# Mutational analysis of a nanobody against a DUF4154 protein

The starting design was a 126-residue nanobody (VHH), modelled against a DUF4154 domain-containing protein from Caulobacteraceae. All structures and outcomes described here were computed, and none was checked by experiment.

Target sequence: MLAGFSPVQAGDGAREIQVATRTLSFLDGGPTGKVVFAIVFDPSKPASVAEKDQVMAALGSGMAASGVTVVGKPVDISALSSAGDAGALYLTRGVNYAAAGAYAKSKKMLSISSDMACVQSGACVMSVAATPKVEIVVNSATAAAIGARFKAAFKMMIREI

Starting nanobody, numbered sequentially rather than by an antibody scheme: QVQLQESGGGLVAAGGSLRLSCAASGNIFGIRVMGWYRQAPGKERELVASIFRNGGTKYADSVKGRFTISRDNAKNTVYLAMASLKPEDTAVYYCAAAVDVPEKSRPTVRFLEIYWGQGTQVTVSS

Predicted starting complex, target first:
């Protein structure tokens, strides 16, 4: 493998899910109260399973941010329909981004990843990193495809592609 | 916990220049980005320019090439140099700061808090 591995990766999961949770308050017409995040993982991919476990641990019984409480639901990539009426998909590293992204688009669901490749490909509406510092990248075309609009205040803190 | 003090607004003829200043005070350690928004009568507030802690900048398309954001770290102050002003630039300009709050009760998340200044009027006469 030609060293495509970045030296400092978003990857402890716990911090990225905190950033992702916080971004919901910037969504126009976004949820209030309890929101389910479908934590999409691929059981055949150890890195994906590890991120899912880290994210679920960080969410605990619920993670509160600005009027929203996020509860995680692990969802096997092979059974995406089990996401049900989740408020968003959180795509762990190594899942099939194209497949999960297509599902999210068909359901008009927000899709988030810690992997910048997801937002760059257009499979995710946004990708987030928390280390070494907070980075948020939004794909404007993907956001438009699901009808997601963000409050003006969010623009200062994101990179749009 | 962050206070933003704007200055430098006023009346200027088209083609003229102004320099806005925004001094940050209070609990400034977590500020990751500062910037300027503007709101014209009858319009939504829009991002004009921002500058990140690492020096990266971002501009609205409508002001690129005419406006420059800069930062004086020693004074915790950002500036918006506005040149070649047009009547369409007439608006209230607001300073904003996005802050990562370092302490939080679990499971509460307080990242990305936004603080706003009071606004300063810029009026460009034709």
């Amino acid at each position: 493998m030609l060293a495509g591995f970045s030296p400092v990766q978003a990857g402890d999961g716990a911090r990225e899910i905190q950033v992702a949770t916080r971004t919901l308050s910037f969504l126009d017409g976004g949820p209030t109260g309890k929101v389910v995040f479908a934590i999409v993982f691929d059981p055949s991919k150890p890195a994906s399973v590890a991120e899912k476990d880290q994210v679920m641990a960080a969410l605990g019984s619920g993670m509160a941010a600005s009027g929203v409480t996020v509860v995680g639901k692990p969802v096997d990539i092979s059974a995406l329909s089990s996401a049900g009426d989740a408020g968003a998909l959180y795509l762990t590293r190594g899942v099939n981004y194209a497949a999960a992204g297509a599902y999210a688009k068909s359901k008009k669901m927000l899709s988030i990843s810690s992997d910048m490749a997801c937002v760059q490909s257009g499979a995710c509406v946004m990708s987030v990193a928390a280390t070494p510092k907070v980075e948020i990248v939004v794909n404007s075309a993907t956001a438009a495809a699901i009808g997601a609009r963000f409050k003006a205040a969010f623009k200062m803190m994101i990179r749009e592609i | 916990q962050v206070q933003l003090q704007e200055s430098g607004g006023g009346l200027v003829a088209a083609g003229g220049s102004l320099r806005l200043s925004c001094a940050a005070s209070g609990n400034i350690f977590g500020i990751r980005v500062m910037g300027w928004y503007r709101q014209a009568p009858g319009k939504e507030r829009e991002l004009v320019a921002s500058i990140f802690r690492n020096g990266g900048t971002k501009y609205a398309d409508s002001v690129k090439g005419r406006f420059t954001i800069s930062r004086d770290n020693a004074k915790n102050t950002v500036y918006l140099a506005m040149a070649s002003l047009k009547p369409e630039d007439t608006a209230v300009y607001y300073c904003a700061a996005a802050v990562d709050v370092p302490e939080k009760s679990r499971p509460t998340v307080r990242f990305l808090e936004i603080y706003w200044g009071q606004g300063t009027q810029v009026t460009v006469s034709s």

Nanobody residues V33, Y37, S50, A96 and I114 surrounded the target's helical M156, with framework residue Y37 also hydrogen-bonding to that helix's backbone. In CDR3, V109 and F111 lay against target Q18, V19 and R22, while R32 in CDR1 hydrogen-bonded to the backbone of target V134. Mutations were made in the nanobody, and each design was compared with the best so far, termed the working design.

## 1. V33F and L112Y

V33F with L112Y was predicted to be severely damaging. V33 in CDR1 had touched target M156, and L112 in CDR3 target M157. The mutant could not be placed reliably, so crowding by the aromatic rings remained only a possibility.

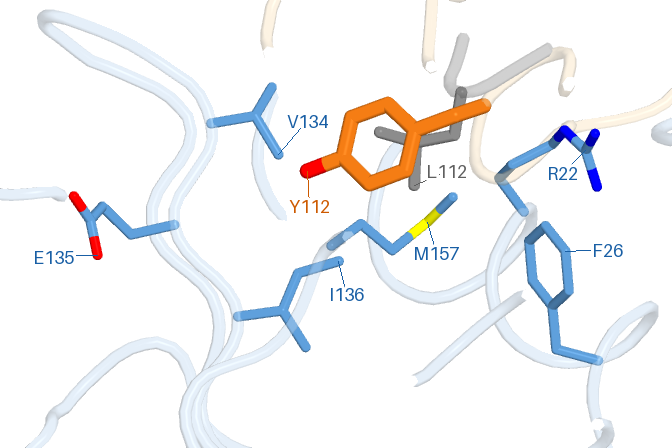
L112Y overlaid on the earlier pose near target V134, I136 and M157, with the old side chain gray, the new one orange and target residues blue. Dashes in these pictures mark polar contacts in a single prediction; the discussion ignores those that don't recur across predictions.

## 2. N54D and A98V

N54D with A98V came out far ahead in the prediction and became the working design. In CDR2, position 54 lost a marginal contact with target K133. In CDR3, A98 had only grazed target M156, whereas valine packed against both M156 and M157. Nanobody L112 also reached target V134, while I114 left M156. Better burial of the methionines plausibly helped, although neither mutation was tested alone.

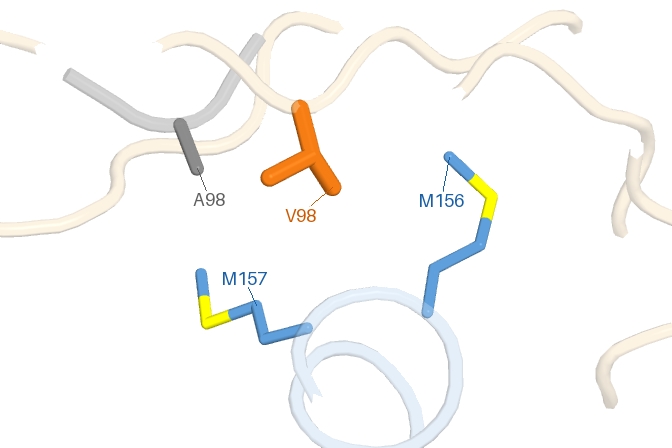
A98V beside target M156 and M157.

## 3. V33G and F111V

V33G with F111V was predicted to be tolerated, without gain, and was not retained. Glycine nearly lost touch with target M156. F111, by then contacting target V19, R22, F26 and I136, gave way to a valine touching only R22. New contacts may have compensated, including nanobody F52 against M156 and a salt bridge from nanobody E113 to R22.

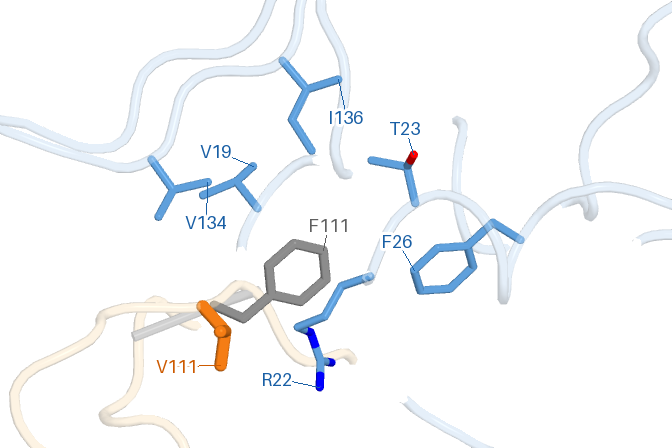
F111V with target V19, R22, F26 and I136.

## 4. F111Y and E113L

With F111Y and E113L in CDR3, the modelled interaction became much weaker. Tyrosine kept target R22 but lost V19, F26 and I136, while position 113 still only brushed target M157. The hydroxyl may have suited this hydrophobic patch poorly, but E113L could also have contributed.

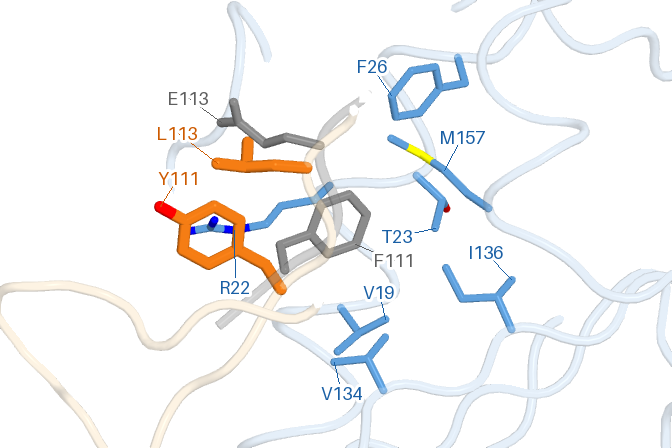
F111Y and E113L near target V19, R22, F26 and M157.

## 5. E103I

E103I was predicted to be advantageous and was carried forward. This CDR3 position gave up a salt bridge to target R22 but still packed against it, and nanobody V109 gained contact with target R15. Nonpolar contact with the arginine's aliphatic stem may have been worth more than the charge pair, which is costly to desolvate.

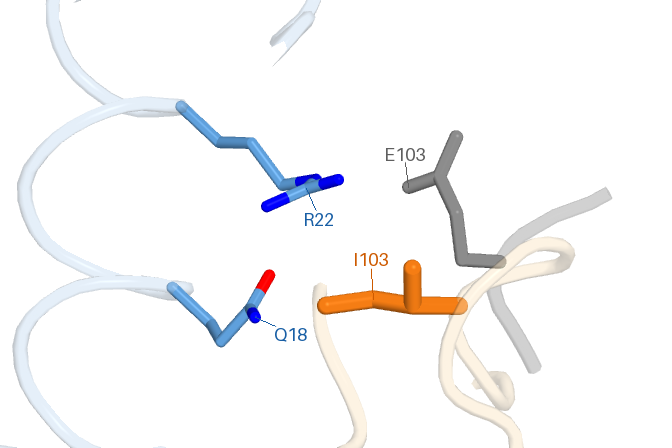
E103I beside target Q18 and R22.

## 6. R32K and V98L

The predicted effect of R32K with V98L was strongly negative. R32 had packed against target K133 despite their like charges, hydrogen-bonded to the V134 backbone and formed a salt bridge with E135. Lysine merely skimmed V134, whereas L98 kept both target methionines. This suggested that positive charge alone could not replace arginine's reach and hydrogen bonding, though leucine's extra bulk was not excluded as a cause.

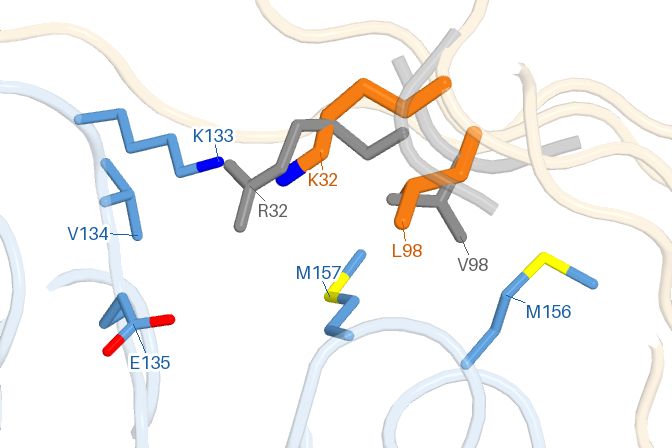
R32K and V98L with target K133, V134, E135, M156 and M157.

## 7. F111L

F111L scored far below the working design. Leucine retained target V19 and R22 but lost F26 and I136, and nanobody I103 parted from R22. Lost ring packing probably mattered, although its importance seemed to depend on context, since valine had been tolerated alongside V33G before E103I was introduced.

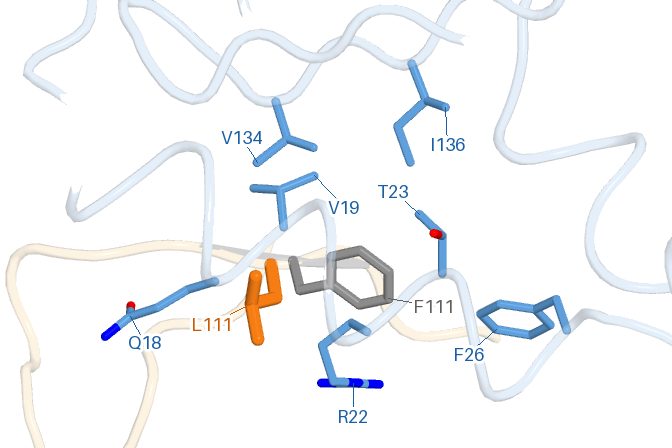
F111L among target V19, R22, F26 and I136.

## 8. S50P and L112I

S50P with L112I came out behind in the prediction. Position 50 in CDR2 still touched target M156, and position 112 target V134 and M157. Elsewhere, nanobody R32 lost its packing against K133, and A96 against M156. Contacts at the mutated positions did not explain the decline.

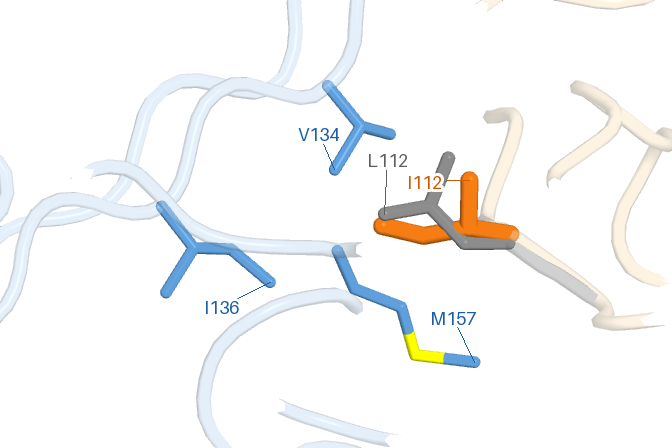
L112I near target V134, I136 and M157.

## 9. R32P and G35A

Combining R32P and G35A in CDR1 greatly weakened the modelled interaction. Proline lost all of arginine's contacts, while alanine pressed on target M156, which glycine had scarcely reached. The nanobody shifted, and CDR3 lost contacts with target R15, V19 and R22. Either the missing arginine or the added methyl group could have displaced it.

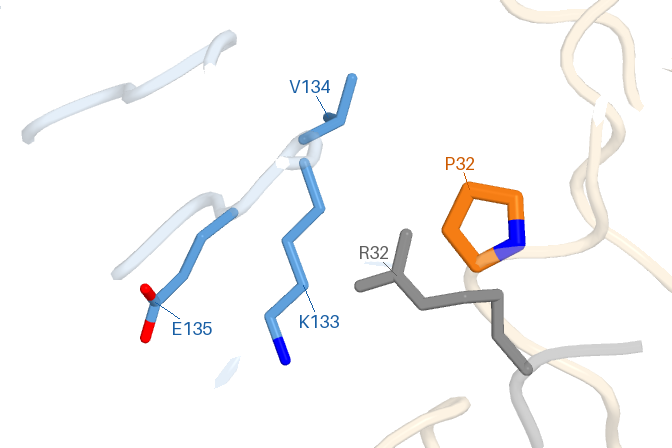
R32P beside target K133, V134 and E135.

## 10. R32Y and F111L

R32Y with F111L scored below the working design. In a shifted pose, tyrosine lay against target V134, E135 and M157 and hydrogen-bonded to the M157 backbone, but offered no salt bridge. L111 touched target Q18 and V19 and bonded through its own backbone to R22, losing F26 and I136. The new contacts apparently compensated only in part.

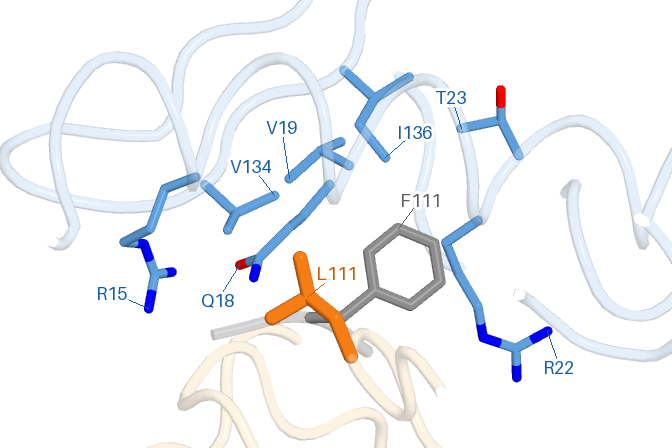
F111L with target Q18, V19 and R22.

## 11. V33W and A96L

V33W with A96L fell far behind in the prediction. V33 and the CDR3 residue A96 had both flanked target M156, and no dependable binding pose emerged after their enlargement. The two bulkier side chains may have left too little room for the methionine.

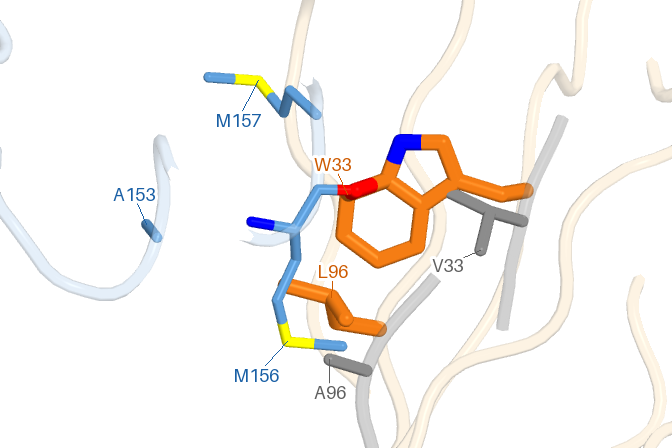
V33W and A96L near target A153, M156 and M157.

## 12. A97M

A97M scored about level with the working design and was not kept. Both alanine and methionine made only glancing contact with target M156, suggesting that this CDR3 side chain contributed little to the interface.

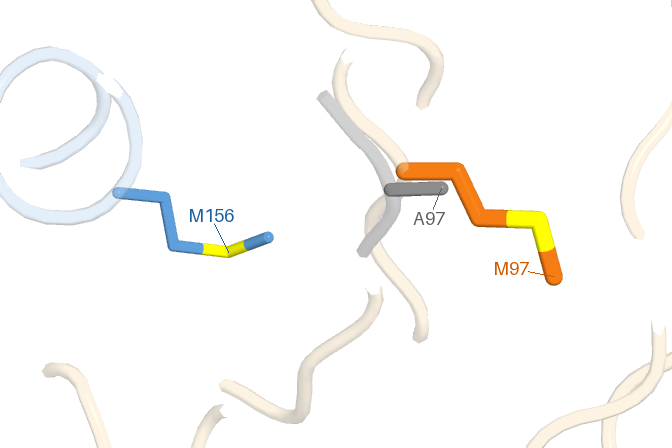
A97M with target M156.

## 13. D100Q and R110S

D100Q with R110S strengthened the modelled interaction, and both CDR3 mutations joined the working design. Aspartate had hardly reached target K133 and V134; the longer glutamine packed against both and hydrogen-bonded to the V134 backbone. Position 110 stayed peripheral to target V19 and V134. The contacts pointed to glutamine, whose amide can donate hydrogen bonds, but its contribution was not isolated.

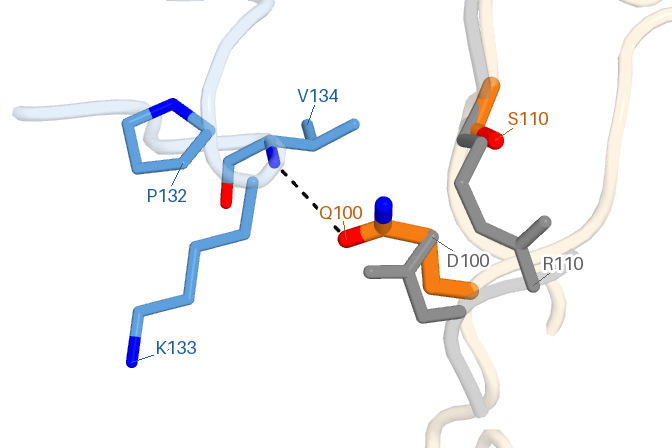
D100Q and R110S with target P132, K133 and V134.

## 14. F52P and L112M

The predicted effect of F52P with L112M was roughly neutral, and neither was adopted. Position 52 in CDR2 had no persistent contact before or after, and methionine preserved leucine's packing against target V134 and M157. Gains elsewhere, including a hydrogen bond from nanobody S105 to target Q18, may have balanced losses such as Q100's bond to V134.

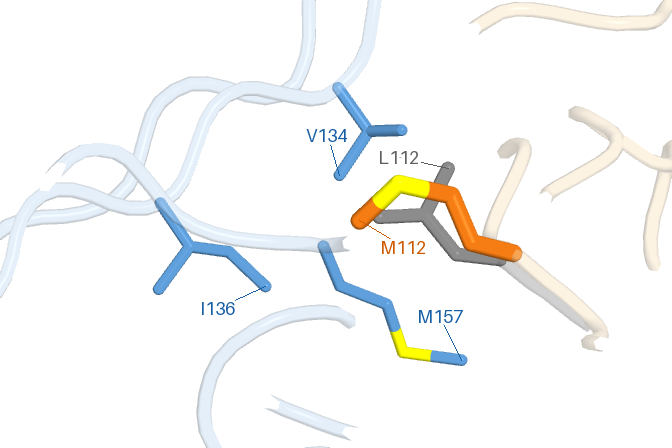
L112M beside target V134, I136 and M157.

## 15. R32D and G35M

R32D with G35M was predicted to be highly damaging. Aspartate formed a salt bridge with target K133 but lost the bonds to V134 and E135. M35 packed against target M156, while nanobody V33 lost M156 and Y37 lost target A152. Charge reversal, crowding near M156, or both may have been responsible.

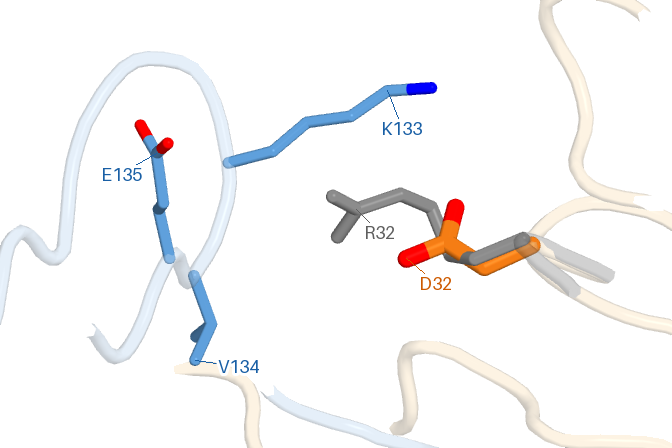
R32D near target K133, V134 and E135.

## The final design and what the target favors

Design 13 was the best overall. It carried N54D, A98V, D100Q, E103I and R110S and came out far ahead of the start, with a confidently predicted interface.

Final sequence: QVQLQESGGGLVAAGGSLRLSCAASGNIFGIRVMGWYRQAPGKERELVASIFRDGGTKYADSVKGRFTISRDNAKNTVYLAMASLKPEDTAVYYCAAVVQVPIKSRPTVSFLEIYWGQGTQVTVSS

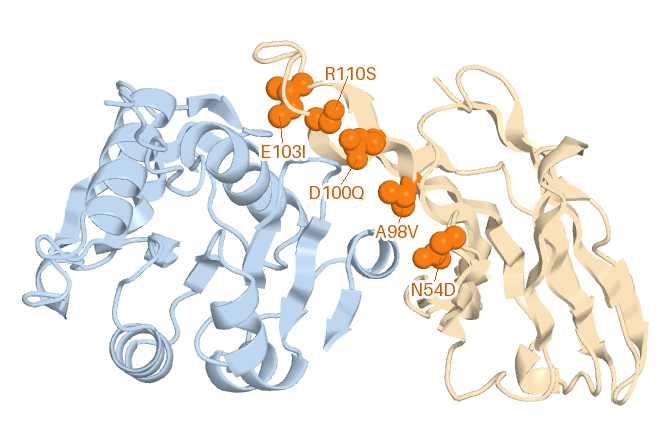
The final complex, with the target pale blue, the nanobody pale orange and side chains differing from the start as orange spheres.

The predictions favored a snug enclosure of target M156 and M157 by nanobody V33, Y37, L47, S50, A96, V98, L112 and I114, with Y37 also bonding to the target backbone. Moderately sized nonpolar side chains suited positions 98 and 112. Around target R22, they favored isoleucine over glutamate at 103 and phenylalanine at 111, whose ring reached target F26 and I136. Along target K133 to E135, they favored long hydrogen-bond donors: arginine at 32 and glutamine at 100.

They argued against replacing R32, placing leucine or tyrosine at 111, and adding bulk at 33, 35 or 96. Apart from E103I and F111L, these preferences rested on paired mutations and were less certain for any single position.